# Designing a minibinder against a Planctomycetota pilus assembly protein

The target was a pilus assembly protein from Planctomycetota, possibly just one domain of it.

Target sequence: MAVVSPLLFAMLFGIIEYGWVFSVRQTLTTAAREGARLASLPGSSESQVQQRVNEVVGPLGLAGVVRTQLTRSTIDEPTENLRVWVHYGDVTLVGQFFGSTNFNLEAVCSMRKEGMD

The site was mostly helical, running from a hydrophobic stretch near the N-terminus to polar and charged surface further along. The binder had three helices and 93 residues.

Starting binder: SIEALKKLLAKVVEEMEKDPEKVKEIFLKILEKIYKPDLKAVEKAADEDDDDDEDSAAERAAQKKQIEIQYKIQKKLAEKVSDILIKVAKAQQ

Predicted structure:
């Protein structure tokens, strides 16, 4: 086995990890948007928002590792802000071979609370 | 799921020295499993569109195009790298 073959396998692992991280970010973005949309509705609860985020991220298997922070609207700041994130170490595919670093994959979405006018 | 993808990747490691054609096949399957949920979710959202406004439809269309382009690029890269790996393996003996 020549030195070239280990490099080629590293490139393939990189392609897979990049695509996976991309997919996780897309799913977090969708979860943030859907959760913020629900949060903007009158009468919505934080537990309902969390449930919606878990539903969106469930197909990728992220429901057990996803984290949320909902910042509620006020009269002076009439927007709902939802931050959705995961720790990279909890979602990496190739980290089982190479280790991982401390950083987060996150998405944020803000929506105006309905009925604030 | 993460666990299913980890199992497929572990199988790639097992097959690295034995069958590079199978390695290519597994990598392409992993890419499909990574991107398929995103494509399906975007198509479902488009079907549930209640014809509200043009900005909402444009955002969904841009997201779909981004996912499609990324999958196409990643698939072509994985194919090219896998094909080189197969050629190297054949040239070794």
């Amino acid at each position: 086995m020549a030195v070239v073959s280990p490099l080629l396998f590293a490139m393939l692992f990189g392609i897979i990890e990049y695509g996976w991280v991309f997919s996780v970010r897309q799913t977090l973005t969708t979860a943030a948007r859907e959760g913020a949309r629900l949060a903007s509705l009158p009468g919505s609860s934080e537990s309902q928002v969390q449930q919606r985020v878990n539903e969106v991220v469930g197909p990728l298997g992220l429901a057990g590792v996803v984290r949320t922070q909902l910042t509620r609207s006020t009269i002076d700041e009439p927007t709902e802000n939802l931050r959705v994130w995961v720790h990279y170490g909890d979602v990496t595919l190739v980290g089982q071979f190479f280790g991982s670093t401390n950083f987060n994959l996150e998405a944020v979405c803000s929506m105006r609370k309905e009925g604030m006018d | 799921s993460i666990e299913a993808l980890k199992k497929l990747l572990a199988k790639v490691v097992e097959e690295m020295e034995k069958d590079p054609e199978k390695v290519k096949e597994i990598f392409l399957k992993i890419l499909e499993k990574i991107y398929k949920p995103d494509l399906k979710a975007v198509e479902k959202a488009a079907d549930e569109d209640d014809d509200d406004d043009e900005d909402s439809a444009a955002e969904r269309a841009a997201q779909k195009k981004q996912i499609e382009i990324q999958y196409k690029i990643q698939k072509k890269l994985a194919e090219k790298v896998s094909d080189i790996l197969i050629k190297v393996a054949k040239a070794q003996q």

All structures were computed models, and all binding outcomes were predictions drawn from them. Each step mutated the baseline, the best binder up to that point, and was compared with it. Mutations were carried forward only where stated.

## Step 1: L31H

Binder Leu31, in helix 2, rested against target Ile16. Predicted binding of the L31H variant fell far behind the baseline. No reliable complex emerged, perhaps because polar histidine suited this greasy contact poorly.

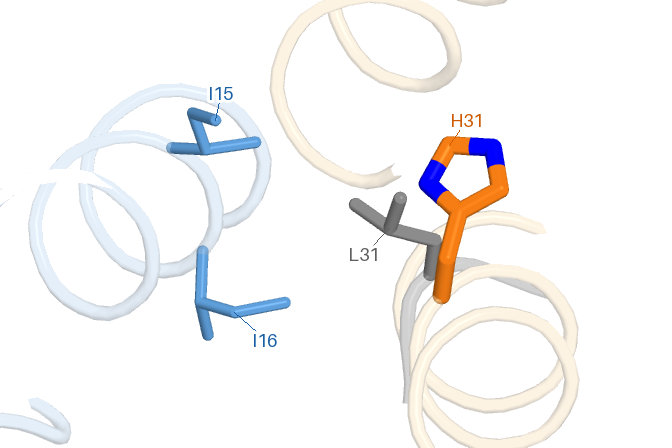
L31H overlaid on the earlier pose near target Ile15 and Ile16, with the old side chain gray, the new one orange and target residues blue. Here and below, any dashes link polar atoms that lie close in one sampled model; the text follows the consensus of the predictions, so the two can differ.

## Step 2: V13I, E17Q, L31Y, I34Y

In helix 1, binder Val13 touched target Phe97 and Glu17 grazed target Met1. In helix 2, Leu31 met target Ile16, and Ile34 lay against target Trp20, its backbone hydrogen-bonded to target Ser23. The predicted binding outlook was strongly negative, with no dependable pose. The tyrosines may have crowded the interface, but no mutation was isolated.

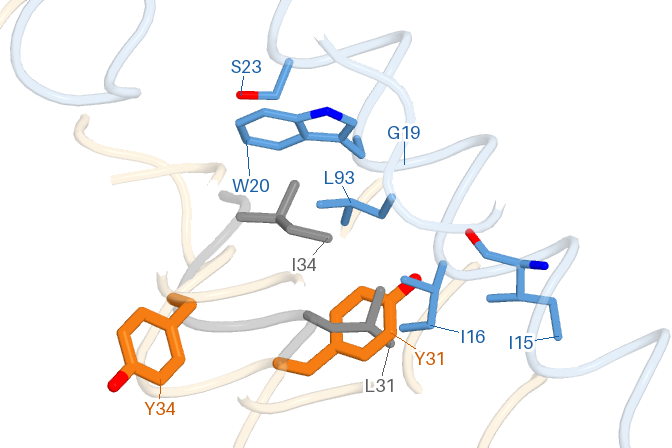
I34Y and L31Y overlaid on the earlier pose near target Ile15, Ile16 and Trp20.

## Step 3: I34H

This step changed only binder Ile34, the neighbor of target Trp20. Modeled binding was far worse than the baseline's, and the binder could not be placed confidently. Histidine probably replaced isoleucine's nonpolar packing poorly in this setting.

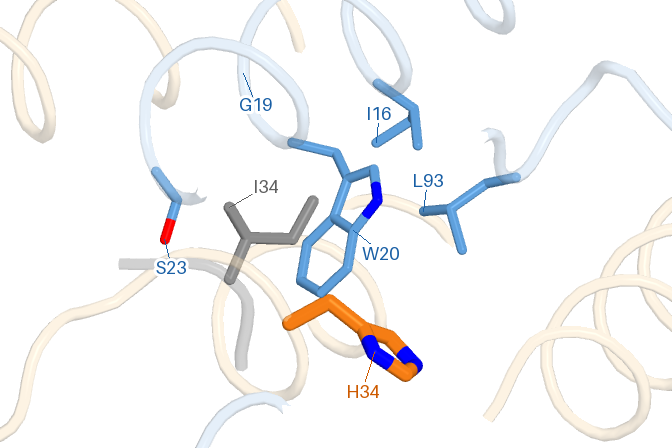
I34H overlaid on the earlier pose near target Gly19, Trp20 and Ser23.

## Step 4: Q70Y, L85W

In helix 3, binder Gln70 contacted target Phe22, and Leu85 contacted target Leu8 and Phe9. Predicted binding dropped. Both rings kept those partners, and Trp85 added target Ser5, but binder Gln63, Ile67 and Leu77 each lost a contact. The added bulk may have shifted the helix.

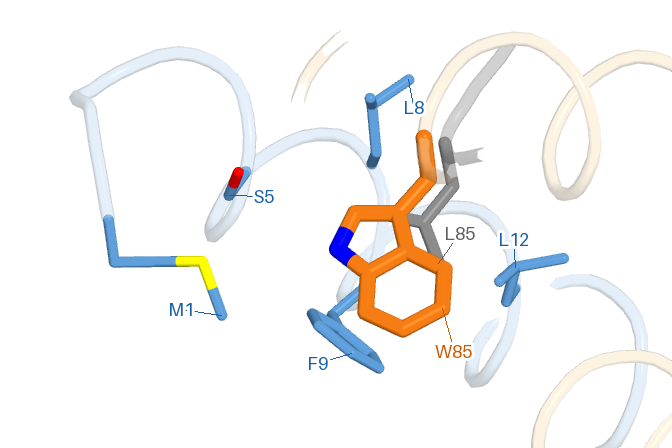
L85W beside target Ser5, Leu8 and Phe9.

## Step 5: L9A, A78E

Binder Leu9, in helix 1, nestled among target Phe13, Leu93 and Phe97, while Ala78, in helix 3, brushed target Leu12 and Ile15. The variant was expected to associate far less readily than the baseline. It found no reliable pose, plausibly from lost packing, a charge on hydrophobic surface, or both.

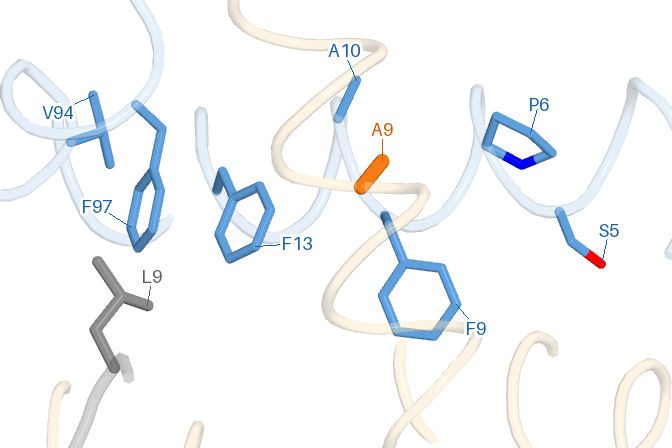
L9A overlaid on the earlier pose near target Phe13, Val94 and Phe97.

## Step 6: K33V

Binder Lys33, in helix 2, had no consistent target contact. Predicted binding surpassed the baseline, and K33V was carried forward. Val33 made no steady contact either, so any benefit was presumably indirect. Elsewhere, binder Val12 gained target Phe13, and binder Ile2 formed a backbone hydrogen bond with target Leu60.

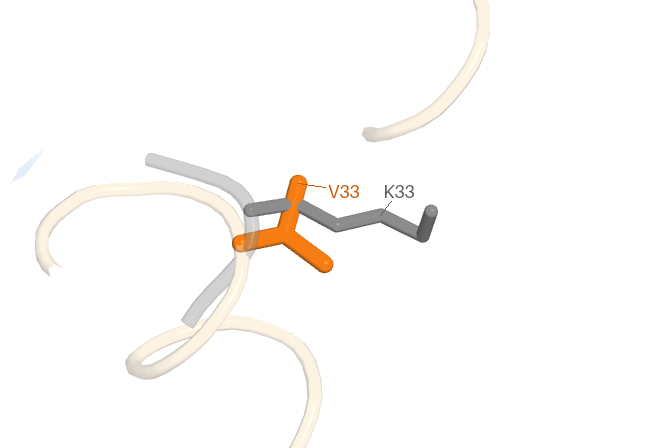
K33V, with no target residue close enough to draw.

## Step 7: I34Q

Binder Ile34 now lay against target Gly19 and Trp20. The computed binding outlook for I34Q was strongly negative, and no trustworthy complex formed. This baseline apparently depended on the isoleucine's hydrophobic packing.

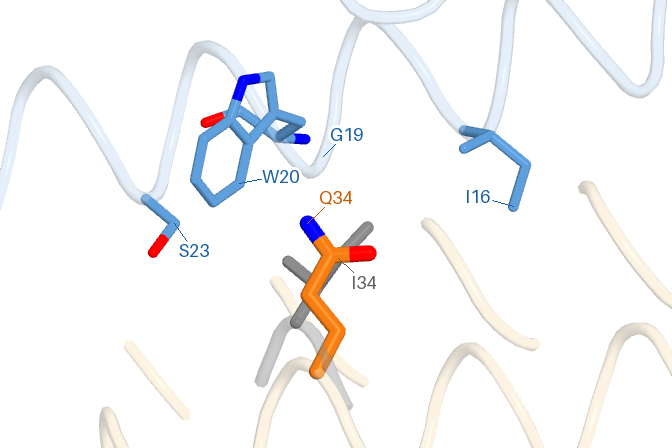
I34Q overlaid on the earlier pose near target Ile16, Gly19 and Trp20.

## Step 8: K6R, D38H

Binder Lys6, in helix 1, skimmed target Thr92 and Leu93, and Asp38, in helix 2, hydrogen-bonded to target Ser23. Modeled binding was better, and both mutations were kept. Arg6 hydrogen-bonded to the backbone of target Asp90 and Thr92. His38 bonded to target Ser23 and Thr27 and packed against target Gln26 and Leu60. Arginine's multiple donors and histidine's polar ring could each have helped.

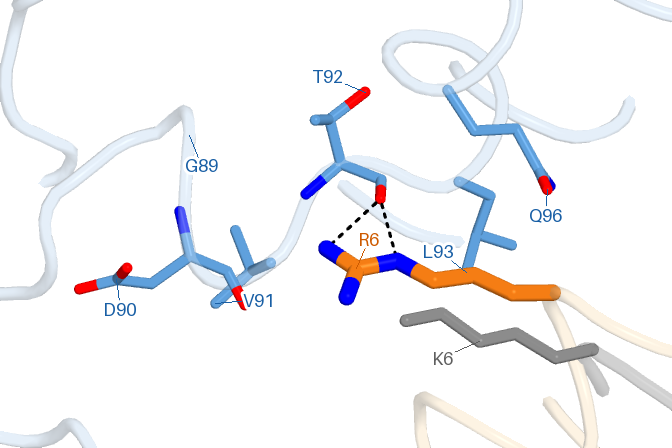
K6R beside target Asp90, Thr92, Leu93 and Gln96.

## Step 9: I2V, L85F

Binder Ile2, in helix 1, touched target Trp20 and Val91, while Leu85 touched target Ser5, Leu8 and Phe9. Binding declined in the model. Val2 kept both partners, but Phe85 made only glancing contact, and binder Val81 lost target Leu8. The ring may have fitted poorly, though the shorter valine could have contributed.

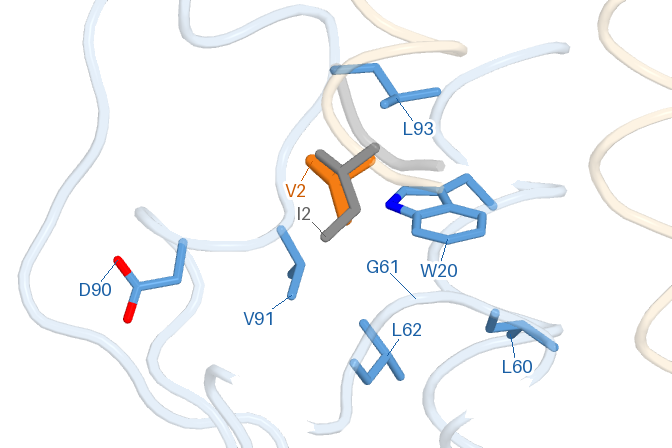
I2V beside target Trp20, Leu60 and Val91.

## Step 10: L9Y, I34Y, L77H, A78I

Binder Leu9 sat among target Phe13, Leu93, Val94 and Phe97, and Ile34 against target Trp20. In helix 3, Leu77 met target Ile15 and Ala78 lightly touched target Leu12 and Ile15. The variant was predicted to associate much less readily. Tyr9 lost target Leu93 and Phe97, and His77 hardly reached target Ile15. These losses may have outweighed the contacts that Tyr34 and Ile78 gained with target Ile16.

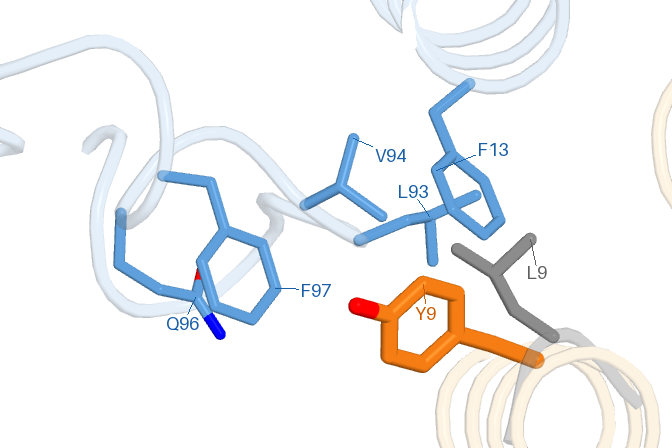
L9Y beside target Phe13, Leu93, Val94 and Phe97.

## Step 11: V12T, F27W

Binder Val12, in helix 1, just reached target Phe13, and Phe27, in helix 2, covered target Leu12, Phe13 and Ile16. Predicted binding resembled the baseline's. Thr12 stayed peripheral, while Trp27 traded target Phe13 for Ile15, suggesting room for either large aromatic.

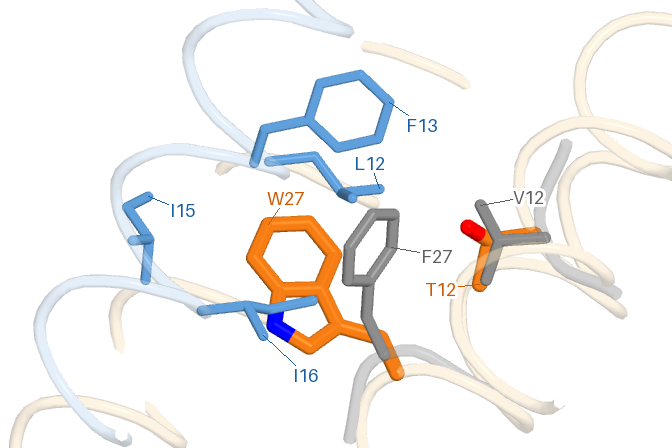
F27W and V12T beside target Leu12, Phe13, Ile15 and Ile16.

## Step 12: F27H, I34K

Binder Phe27 lay across target Leu12, Phe13 and Ile16, and Ile34 adjoined target Trp20. The predicted binding outlook was sharply negative. His27 lost target Phe13, and although Lys34 hydrogen-bonded to target Ser23, binder Tyr35 lost target Gly19 and Phe22. A polar ring and a charge were probably costly together on this hydrophobic face.

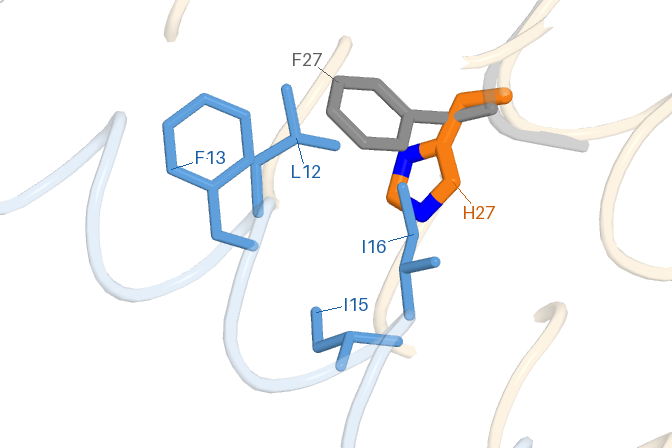
F27H beside target Leu12, Phe13 and Ile16.

## Step 13: P37D, Q63D

Binder Pro37, in helix 2, grazed target Pro59. Gln63, in helix 3, touched target Gln26 and hydrogen-bonded to target Thr30. Modeled binding was better, and both mutations joined the baseline. Asp37 packed against target Pro59, and Asp63 formed a salt bridge with target Arg33. Charge pairing was a plausible reason, though removing a helical proline may also have mattered.

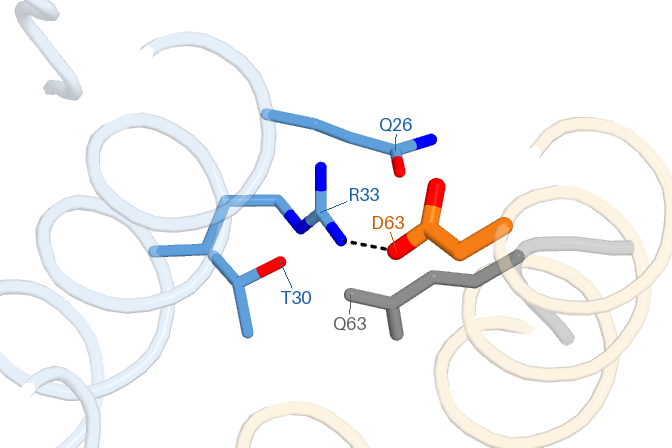
Q63D beside target Gln26, Thr30 and Arg33.

## Step 14: L5E, Q70K

Binder Leu5, in helix 1, contacted target Trp20 and Leu93, while Gln70 contacted target Phe22. Predicted binding fell steeply. Neither new residue held a steady contact, and binder Asp63 lost its salt bridge. Charges facing nonpolar side chains likely unsettled the pose.

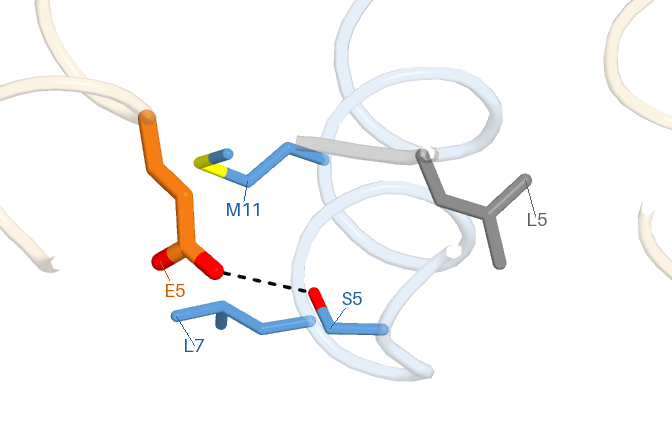
L5E near target Ser5, Leu7 and Met11, with the old binder overlaid on the new pose.

## Step 15: L9M, D49H, I67V, Q74L

Binder Leu9 touched target Phe13, Leu93 and Val94. Asp49, in a loop, paired with target Arg37 but sat near the like-charged target Glu34. In helix 3, Ile67 met target Gln26, and Gln74 packed against target Ile15 and hydrogen-bonded to its backbone. The variant was expected to associate about as readily as the baseline. Met9 kept only target Phe13, His49 and Val67 made faint contacts, and Leu74 packed against target Ile15 and Tyr18. Gains and losses may have canceled.

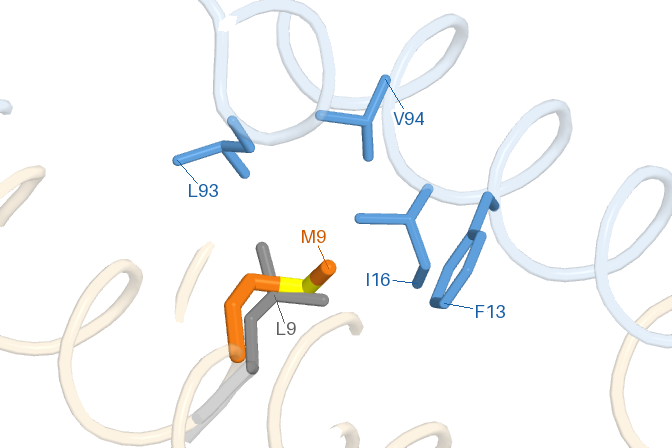
L9M beside target Phe13, Leu93 and Val94.

## Step 16: I34Q, A58K, R60Y, Q74L

Binder Ile34 rested on target Trp20 and Gln74 on target Ile15. Ala58 and Arg60, in helix 3, had no consistent partners. Predicted binding exceeded the baseline, and all four mutations were adopted.

Gln34 retained target Trp20 and hydrogen-bonded to the backbone of target Ile16. Tyr60 bonded to target Glu34, Leu74 added target Tyr18, and Lys58 stayed free. Binder Tyr71 also engaged target Gly19. I34Q alone had fared badly in step 7, so the changed surroundings presumably accommodated it. No single mutation could be credited.

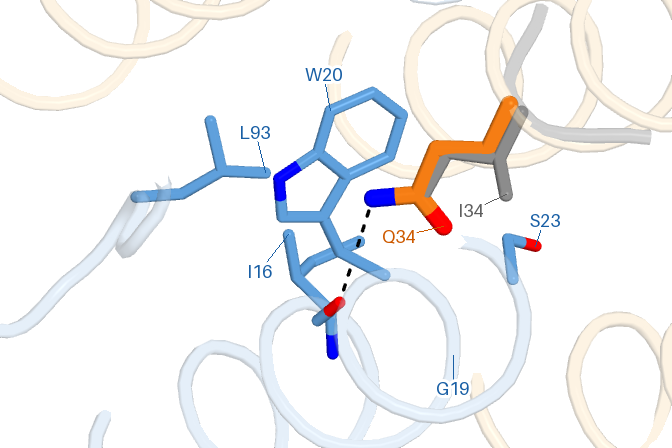
I34Q beside target Ile16, Gly19 and Trp20.

## Step 17: H38F, S56G

Binder His38 packed against target Phe22, Ser23 and Gln26, hydrogen-bonding to the last two. Ser56, in helix 3, brushed target Arg37. The computed binding outlook was negative. Phe38 kept the packing but could not form those bonds, a likely cost. Gly56 had no steady contact and may have loosened its helix.

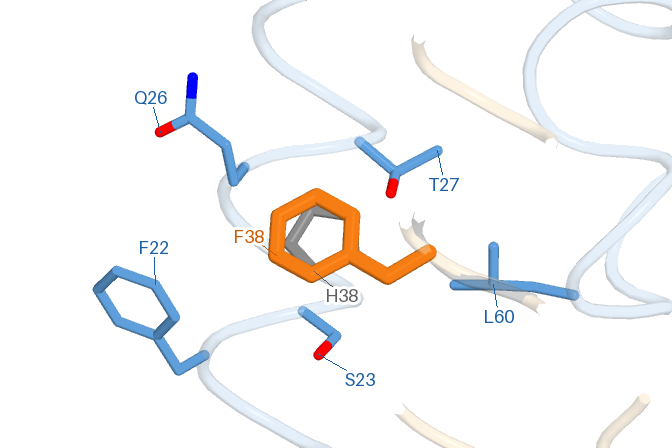
H38F beside target Phe22, Ser23 and Gln26.

## Step 18: V12I

Binder Val12 now leaned on target Phe13. Modeled binding with V12I was about equivalent to the baseline's. Ile12 kept the same partner, so the extra carbon apparently added little.

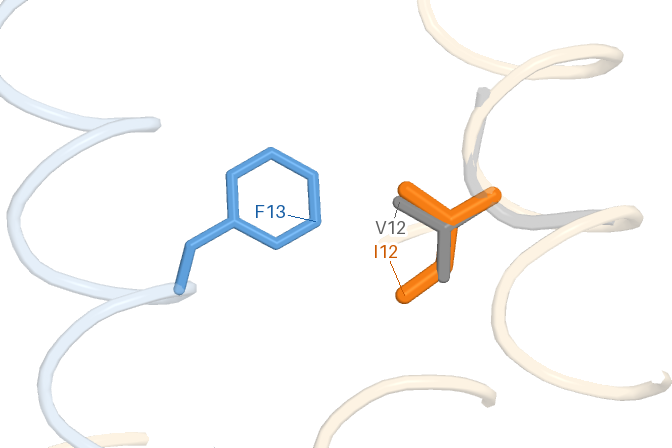
V12I beside target Phe13.

## Step 19: E48Q, E59R

Binder Glu48, in the loop, formed a salt bridge with target Arg52, as Glu59, in helix 3, did with target Arg33. Predicted binding held steady. Both new residues still touched those arginines, but the bridges vanished and Arg59 faced a like charge. These pairs perhaps contributed little.

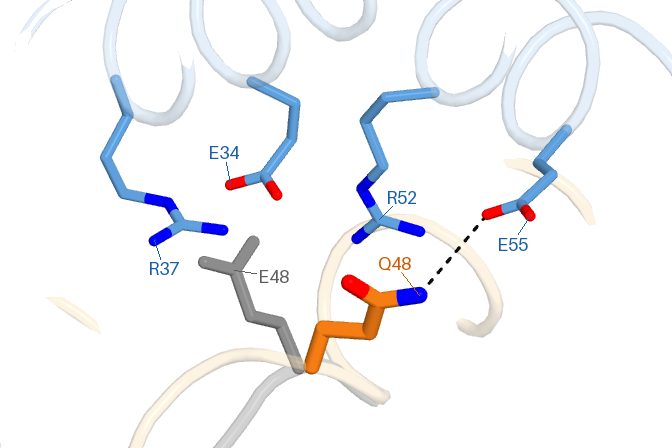
E48Q beside target Glu34, Arg37, Arg52 and Glu55.

## The resulting design

The best design came from step 16 and carried K6R, K33V, I34Q, P37D, D38H, A58K, R60Y, Q63D and Q74L. Its predicted binding was far better than the starting binder's, with a confidently modeled interface.

Final binder: SIEALRKLLAKVVEEMEKDPEKVKEIFLKILEVQYKDHLKAVEKAADEDDDDDEDSAKEYAADKKQIEIQYKILKKLAEKVSDILIKVAKAQQ

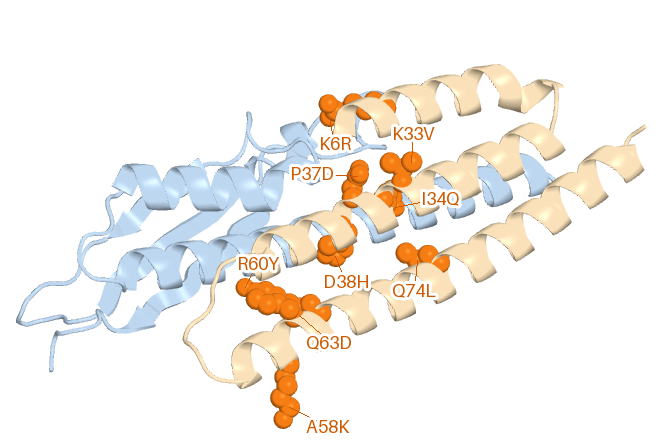
The final complex, with the target pale blue, the binder pale orange and side chains that differ from the start as orange spheres.

## What the target wanted

The predictions favored hydrophobic cover over target Leu8, Phe9, Leu12, Phe13, Ile15, Ile16, Trp20 and Leu93. Binder Leu5, Leu9, Leu31 and Leu85 supplied much of it, along with a large aromatic at binder position 27. Binder position 34 was sensitive to context, accepting glutamine only alongside other changes.

Around that core, the favored designs had binder Arg6 bonding to the backbone of target Asp90 and Thr92, His38 to target Ser23 and Gln26, and Tyr60 to target Glu34. Binder Asp63 paired with target Arg33, and Leu74 covered target Ile15 and Tyr18. All arrived in combinations, so their individual worth remained uncertain. Binder positions 12, 48 and 59 appeared tolerant.

The predictions disfavored histidine at binder positions 31 and 34. They also disfavored combinations that put charges on the hydrophobic face, alanine or tyrosine at binder position 9, or aromatics at 85, or that removed the hydrogen bonds of binder His38.